The target was a protein adenylyltransferase from an unclassified *Methanoregula*, and the sequence used may be only one domain of it. The binder was a 69-residue minibinder. All structures and outcomes were computed, not measured: each effect came from comparing the interface scores that a structure prediction model gave to the designs.

Target sequence: MNNQPHDLPALFRTPERVTLLSIALTRHACTVQQVAGKTGISKGLASQYLALLEREGLLARRDDRTYRVIPSARTAAIKRILNIDRVMAFFKKPAWALGIGMYGSWAEGTNTEESDLDLWVFVQEPPAGTAVAETERTVSRALSVEVHLLVITREKIDGMKKNDEPFYRLFSRQSITLDGESPEAA

Starting design: SERARIRRENRQWERVYLRRRRAYLRAERAARRRGGRFSRRGAQIARDYFIYERRFSLFLERHRPILDE

Structure prediction before any mutation:
Amino acid sequence: MNNQPHDLPALFRTPERVTLLSIALTRHACTVQQVAGKTGISKGLASQYLALLEREGLLARRDDRTYRVIPSARTAAIKRILNIDRVMAFFKKPAWALGIGMYGSWAEGTNTEESDLDLWVFVQEPPAGTAVAETERTVSRALSVEVHLLVITREKIDGMKKNDEPFYRLFSRQSITLDGESPEAA
Amino acid sequence: SERARIRRENRQWERVYLRRRRAYLRAERAARRRGGRFSRRGAQIARDYFIYERRFSLFLERHRPILDE
Repeated sequence: MNNQPHDLPALFRTPERVTLLSIALTRHACTVQQVAGKTGISKGLASQYLALLEREGLLARRDDRTYRVIPSARTAAIKRILNIDRVMAFFKKPAWALGIGMYGSWAEGTNTEESDLDLWVFVQEPPAGTAVAETERTVSRALSVEVHLLVITREKIDGMKKNDEPFYRLFSRQSITLDGESPEAA
Repeated sequence: SERARIRRENRQWERVYLRRRRAYLRAERAARRRGGRFSRRGAQIARDYFIYERRFSLFLERHRPILDE
């Protein structure tokens, strides 16, 4: 058990640390060389930052010089903050939507580099044409991840309680509203 | 404990369920682009999803008191 005082400001002190955090916490394992290569930060700085993450209880260093994510409530919470910021930078509420949000592993902070991004839009009526597909494609390109955009109407969310309870339960637990109205605000 | 075991099992059901649901939604989207017709594989994916959803629903019903706390 890690009983050391946490140093939350140190984790987020610079933009480079925020980028490193996002990479290191979404991979199953990483090395100083991999992180330095992906971020453009020197190996010396990358080594310092990974060691800090180990001291903070977020990573465990192995004998083969890899760092592996330690699953915990704190790790998940940090990932959720990073995920919200990344998604909100590129996913804006369209004029035809009442609200937008996310669910799934990105919303829980359990995502890995292989995880798809589950997003939703709450609408009065589904938009005409290709608007949903275009929104999905735009966010997917911006984040370099496969995006699944769920279109939710009042009828659909009300029907889920009765006709798709397994999804409704997990959605209710996981969903984060990013902007506008939540479909569950009734 | 039995409560912890049931909650862990529920998380396993959820993980598989979400994966199958994603596959189903992809197959449905592809069918929509083709005039609403599922391919042979898309139809199998849909069938597998609805069977799994039914089984998960029964698990939820059996353990609702624990899972609703």

Two binder helices lay against the target. On helix 1, Tyr17 and Leu18 rested on a nonpolar patch formed by the target's Phe167 and Leu170, with Tyr17 also reaching Pro166 and hydrogen-bonding to Asp164. Glu14 formed a salt bridge with the target's Arg173, while Arg21, Arg22 and Arg26 paired with its Asp164, Asp118 and Glu146. On helix 2, Phe56 and Leu60 covered the target's Pro166, Arg64 and Asp68 formed salt bridges with its Glu165 and Arg169, and Glu53 sat near Asp164, a like charge. This was the first working design.

## Trial 1: L18A

This substitution shortened Leu18 on helix 1, which lay against the target's Phe167 and Leu170. Predicted binding was far weaker, and the working design was kept. The model gave no reliable placement for Ala18, so the contacts do not explain the result; lost nonpolar surface is one possibility.

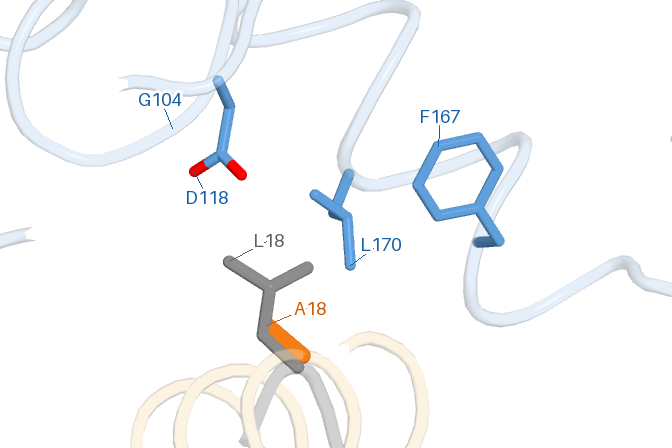
L18A, with the old leucine in gray, the new alanine in orange and the target's Gly104, Asp118, Phe167 and Leu170 in blue; the variant is laid onto the earlier design's pose. These views use one predicted model apiece and draw its polar contacts as dashes; only those that persist from model to model count as bonds in the text.

## Trial 2: L60N

Leu60, on helix 2, covered the target's Pro166 and the side chain of Arg169. Asparagine put a polar amide there. The substitution was expected to reduce affinity, and Leu60 stayed. No dependable contacts were modelled for Asn60. A likely reason is that a short polar side chain is a poor replacement for leucine against proline.

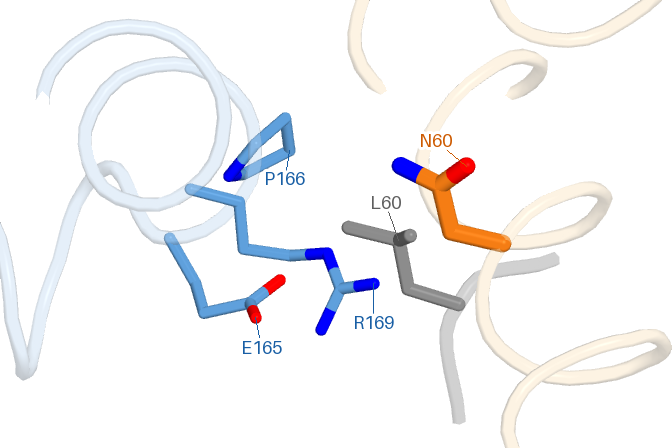
L60N beside the target's Glu165, Pro166 and Arg169.

## Trial 3: R26E + R29Q + S57E

Three substitutions were made together. Arg26 had formed a salt bridge with the target's Glu146 and a hydrogen bond to His148; Arg29 had no steady contact; Ser57, on helix 2, only grazed Pro166. Predicted binding was essentially unchanged, and the working design stood. The binder settled in a different pose, in which Glu26 and Gln29 made no steady contact, while Glu57 reached the target's Ser42 and hydrogen-bonded to the backbone of Lys43 and Gly44. Because the pose moved and the substitutions came as a set, no single effect can be assigned.

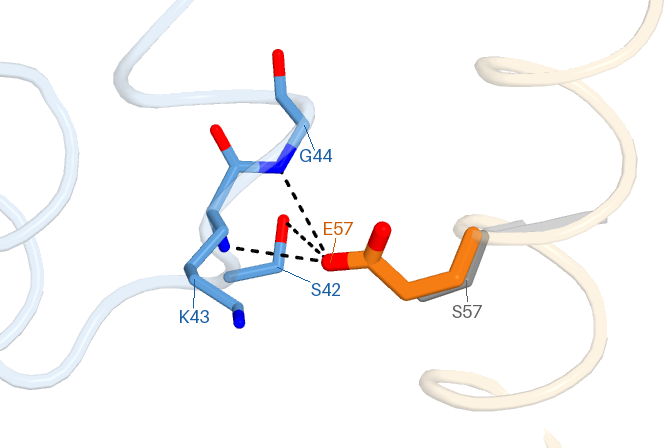
S57E near the target's Ser42, Lys43 and Gly44, with the old binder laid onto the new pose.

## Trial 4: L60W

Position 60 was tested again, with tryptophan in place of the leucine that covered the target's Pro166 and Arg169. The model saw no meaningful difference in affinity, so Leu60 remained. Trp60 lay against Arg169 but no longer against Pro166, and the salt bridges from Arg64 to Glu165 and from Asp68 to Arg169 disappeared. The large aromatic surface may have offset those losses.

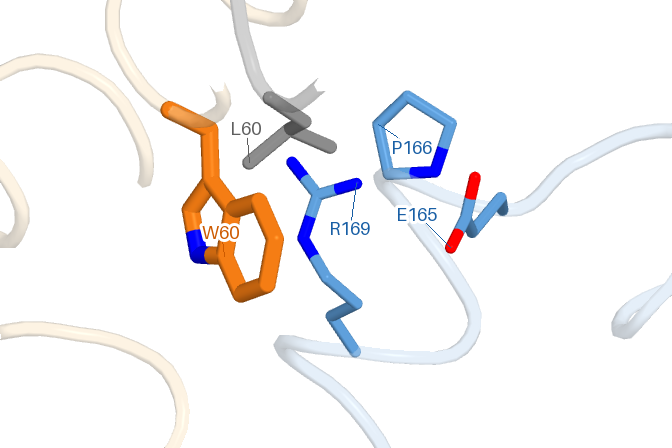
L60W beside the target's Glu165, Pro166 and Arg169.

## Trial 5: L60Q

Here glutamine replaced Leu60, keeping some length but adding a polar amide where leucine had met Pro166 and Arg169. Weaker binding was predicted, and the substitution was not carried forward. Gln60 still touched the target's Pro166 but lost Arg169. As with asparagine, polarity at a largely nonpolar contact is the probable cause.

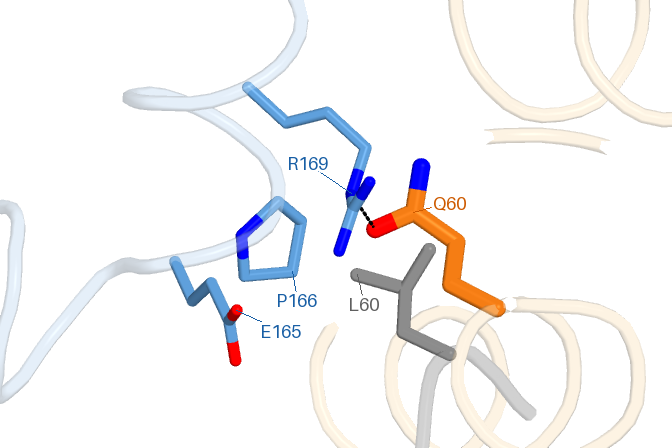
L60Q beside the target's Glu165, Pro166 and Arg169.

## Trial 6: E14F

Glu14, on helix 1, lay over the target's Leu170 and formed a salt bridge with Arg173. Phenylalanine removed the charge and added an aromatic ring. The expected loss of affinity was large, and Glu14 was retained. No trustworthy pose emerged for Phe14. Losing the negative charge opposite Arg173 probably contributed.

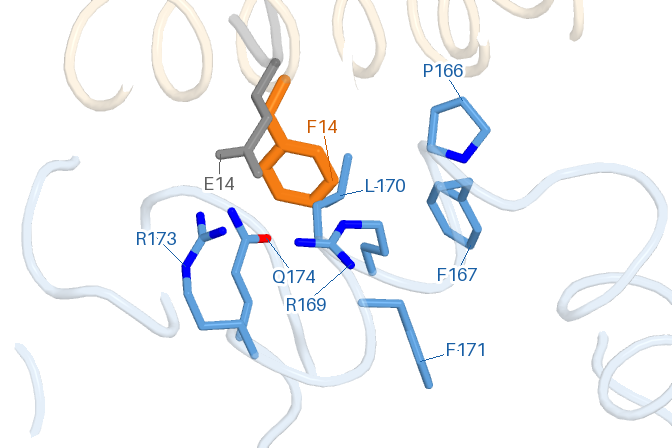
E14F near the target's Pro166, Phe167, Arg169, Leu170, Phe171, Arg173 and Gln174, with the variant laid onto the earlier design's pose.

## Trial 7: R29V

Arg29, on helix 1, had no steady contact with the target, and valine replaced its long charged side chain with a small nonpolar one. Predicted affinity held level, and the working design did not change. Val29 made no steady contact either, which fits the flat result.

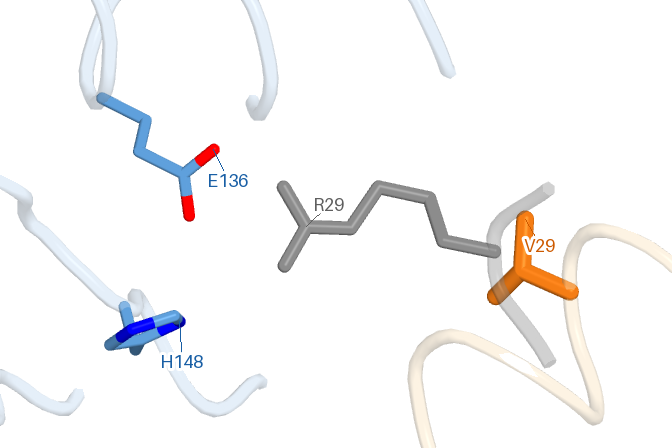
R29V, with the target's Glu136 and His148 shown.

## Trial 8: Y17R + R26A + L60F

This set altered three contact residues. Tyr17 hydrogen-bonded to the target's Asp164 and lay against Pro166, Phe167 and Leu170; Arg26 paired with Glu146 and His148; Leu60 covered Pro166 and Arg169. The combination was predicted to bind far more weakly and was set aside. None of the three new residues had a dependable placement. Losing Tyr17's aromatic surface and Arg26's charge could both have mattered, but the trial cannot divide the blame.

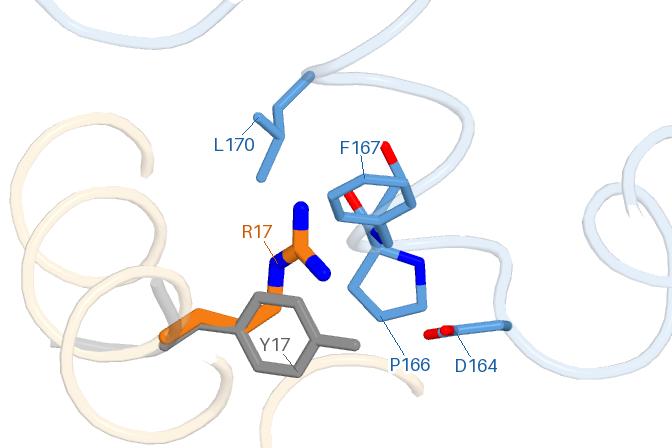
Y17R near the target's Asp164, Pro166, Phe167 and Leu170, with the variant laid onto the earlier design's pose.

## Trial 9: L60I

Isoleucine replaced Leu60, keeping the side chain nonpolar and similar in size but moving its branch closer to the backbone. The substitution was expected to enhance affinity, and Ile60 entered the working design. It touched the same target residues as leucine, Pro166 and Arg169, so the contacts do not explain the gain.

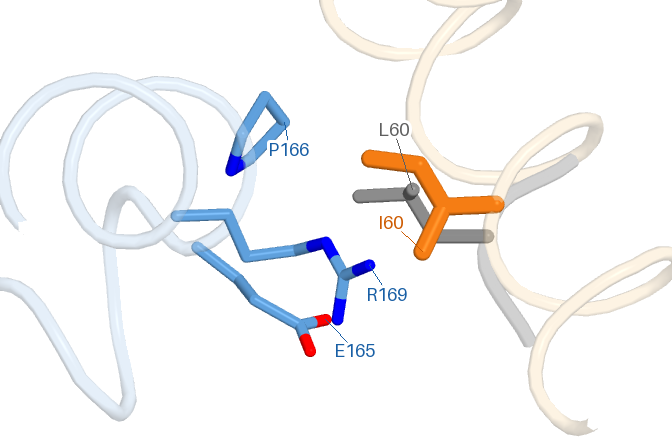
L60I beside the target's Glu165, Pro166 and Arg169.

## Trial 10: Y17Q

With Ile60 in place, Tyr17 was replaced by glutamine. The tyrosine hydrogen-bonded to the target's Asp164 and lay against Pro166, Phe167 and Leu170. Predicted binding was weaker, and Tyr17 was kept. Gln17 still met Pro166 and Phe167 but lost both Leu170 and the hydrogen bond to Asp164. A smaller side chain without an aromatic ring probably covered this patch less well.

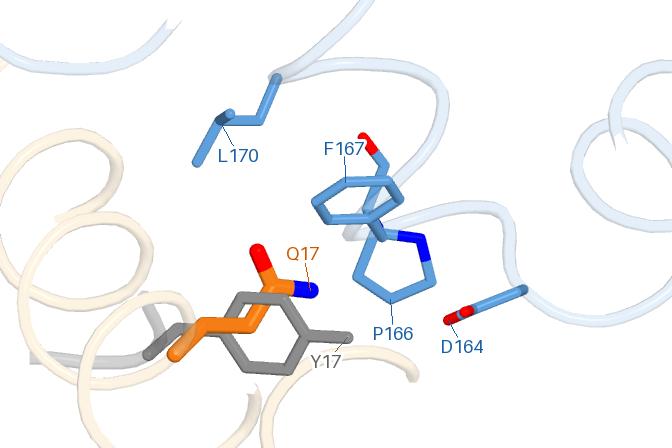
Y17Q near the target's Asp164, Pro166, Phe167 and Leu170.

## Trial 11: N10A + R22A + I45V

Of these three residues, Arg22 had the clearest role, with a salt bridge to the target's Asp118 and contact with His148. Asn10 only brushed Arg173, and Ile45, on helix 2, had no steady contact. Together the substitutions were expected to reduce affinity sharply, and none was adopted. The model offered no reliable pose for the new residues. Loss of the polar, charged side chain at position 22 is a plausible factor, though not an isolated one.

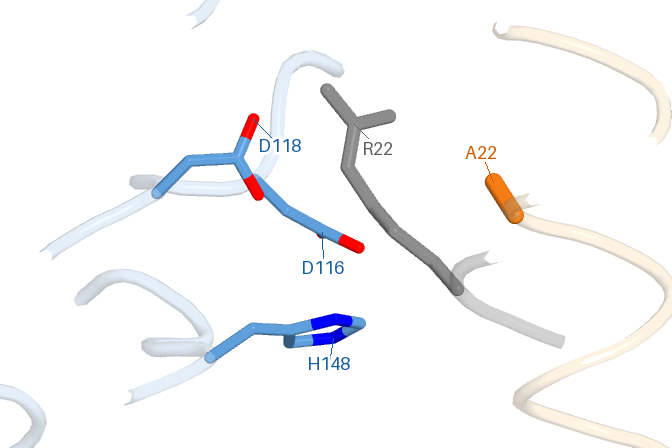
R22A near the target's Asp116, Asp118 and His148.

## Trial 12: L67Y

Leu67, near the end of helix 2, made a hydrogen bond through its backbone to the target's Arg169. Tyrosine put a bulky aromatic side chain there. The model predicted much weaker binding, and Leu67 stayed. Tyr67 kept the backbone hydrogen bond and lay against Arg169, but Ile60 lost its own contact with that arginine. The larger ring may have displaced Ile60.

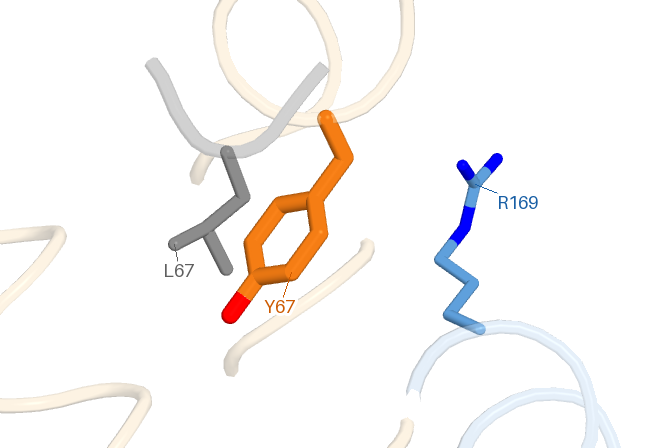
L67Y beside the target's Arg169.

## Trial 13: R22Q

Arg22 was now changed alone. Glutamine removed the charge that had paired with the target's Asp118, along with the contact to His148. Predicted affinity was about the same, so Arg22 remained. Gln22 hydrogen-bonded to Asp118 and to the backbone of Asp116. Around it, Arg21 gained a hydrogen bond to Tyr103 but lost its salt bridge with Asp164, Arg29 gained one with Glu146, Leu25 met His148, Leu18 left Phe167, and Arg26 lost its hydrogen bond to His148. These gains and losses may have roughly balanced.

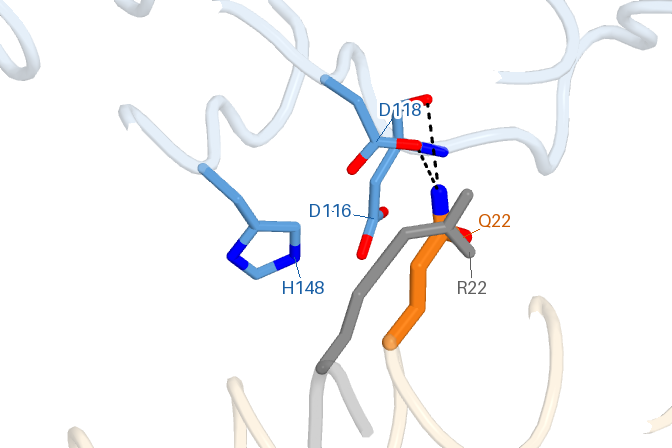
R22Q near the target's Asp116, Asp118 and His148.

## Trial 14: R20K + R22Q + E53N

R22Q returned with two other substitutions. Arg20 had no steady contact with the target, while Glu53, on helix 2, sat close to Asp164, a like charge. Stronger binding was predicted, and all three substitutions joined the working design. Asn53 hydrogen-bonded to the target's Asp164, Gln22 hydrogen-bonded to the backbone of Glu114 and Asp116, and Lys20 made no steady contact. Since R22Q alone had shown no clear effect, relief of the repulsion at position 53 is a reasonable explanation, but E53N was never tested alone.

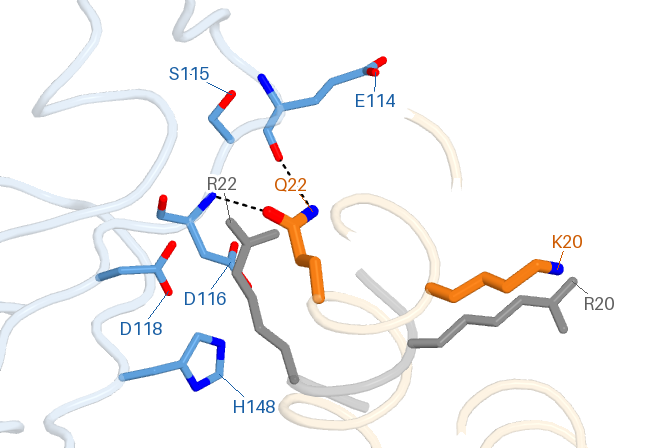
R22Q and R20K, with the target's Glu114, Ser115, Asp116, Asp118 and His148.

## Trial 15: L18A

L18A was repeated on the new working design, where Leu18 touched the target's Leu170 but no longer Phe167. This time affinity was expected to rise, and Ala18 was carried forward. Ala18 had no steady contact, and Arg21 lost its salt bridge with Asp118, so the contacts do not account for the gain. The reversal from the first trial suggests that the effect depended on the surrounding sequence and pose.

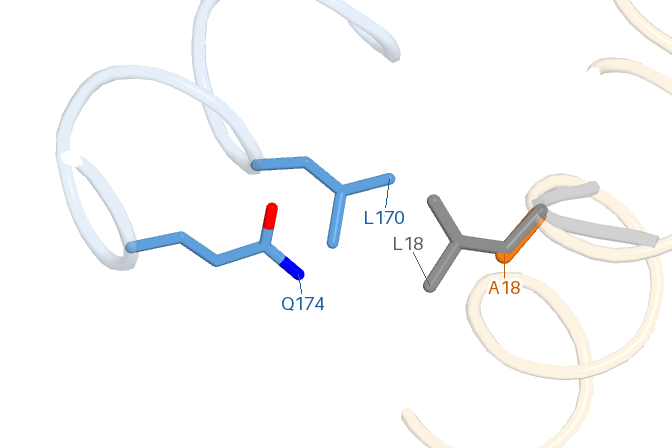
L18A near the target's Leu170 and Gln174.

## Trial 16: N53S

Asn53 hydrogen-bonded to the target's Asp164, and serine offered a shorter polar side chain. There was no real shift in predicted binding, and Asn53 stayed. Ser53 only skimmed Asp164 and Pro166. The hydrogen bond therefore seems to have added little by itself; both side chains are uncharged, so neither repels Asp164.

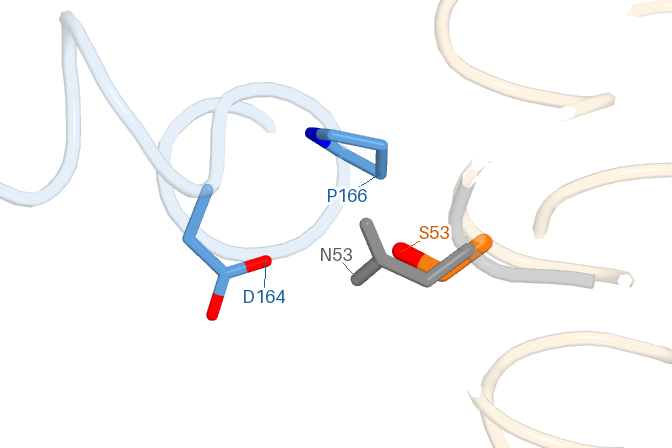
N53S near the target's Asp164 and Pro166.

## Trial 17: I60L

This substitution restored leucine at position 60, where isoleucine lay against the target's Glu165, Pro166 and Arg169. The two versions were predicted to bind about equally well, and Ile60 was kept. Leu60 touched the same three residues, while Arg11 moved close to Arg173, a like charge. The shared contacts fit the near-tie.

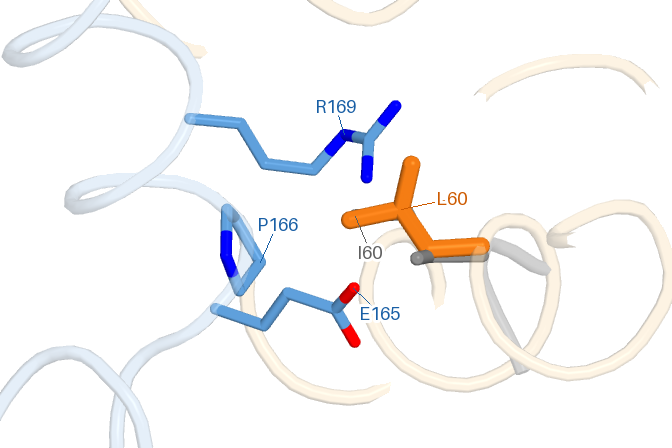
I60L beside the target's Glu165, Pro166 and Arg169.

## Trial 18: L67E

Leu67 now made only slight contact with the target's Arg169, and glutamate introduced a negative charge beside it. The substitution was expected to reduce affinity, and the working design was left as it was. Glu67 formed a salt bridge with Arg169, but Asp68 lost its own. One salt bridge seems to have replaced another, with no net gain in pairing.

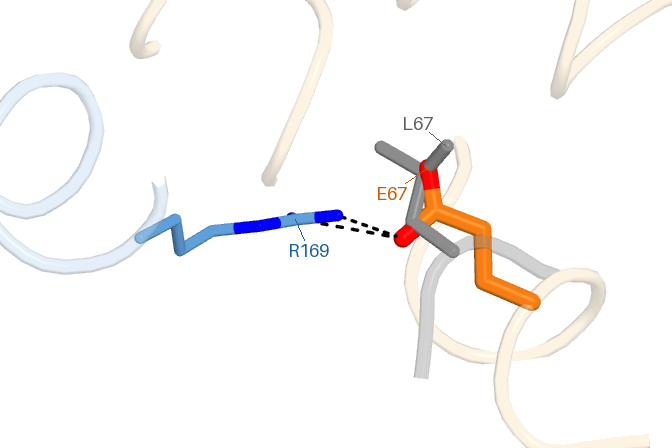
L67E beside the target's Arg169.

## The final design

The best design was the one reached in trial 15, which carried L18A + R20K + R22Q + E53N + L60I relative to the start. Its predicted binding was far stronger than the starting design's, and its modelled interface was confident.

Final design: SERARIRRENRQWERVYARKRQAYLRAERAARRRGGRFSRRGAQIARDYFIYNRRFSLFIERHRPILDE

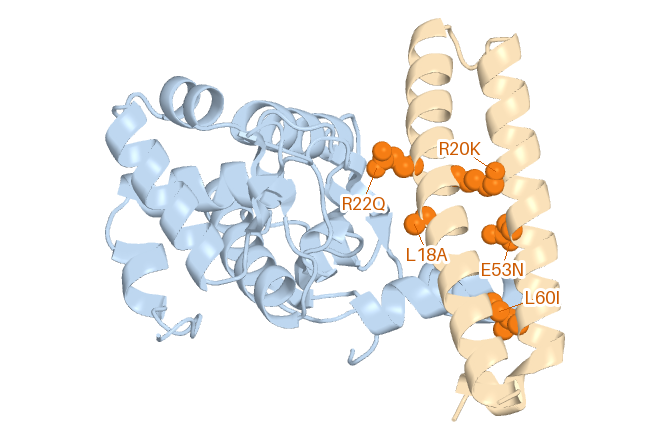
The whole final complex, with the target in pale blue, the binder in pale orange and the side chains that differ from the start as orange spheres.

## What this target wants from a binder

The predictions favor an aromatic residue at position 17, where Tyr17 covers the target's Pro166, Phe167 and Leu170; glutamine was weaker there, and arginine failed as part of a set. At position 60, beside Pro166 and Arg169, they favor a nonpolar side chain. Isoleucine and leucine both served, though their ranking shifted with the background, and tryptophan matched leucine at the start. Asparagine and glutamine are best avoided.

Charge should complement the target. Glu14 suits Arg173, and phenylalanine there was costly. Arg64 and Asp68 pair with Glu165 and Arg169 in the final model, but neither was tested directly. Near Asp164, an uncharged polar residue at position 53 appears preferable to glutamate, although that evidence comes from a combined trial. At position 22, glutamine can stand in for arginine by hydrogen-bonding to the target's backbone; alanine appeared only in a set that failed.

Position 67 favors leucine over tyrosine or glutamate, even though both made contact with Arg169. An added contact is thus no guarantee of stronger predicted binding. Position 18 carries a different caution: alanine was harmful in the first background and helpful in a later one, so substitutions are worth retesting when their surroundings change. Arg29 makes several polar contacts in the final model, but its only single test came earlier, when it made none, so its present importance remains open.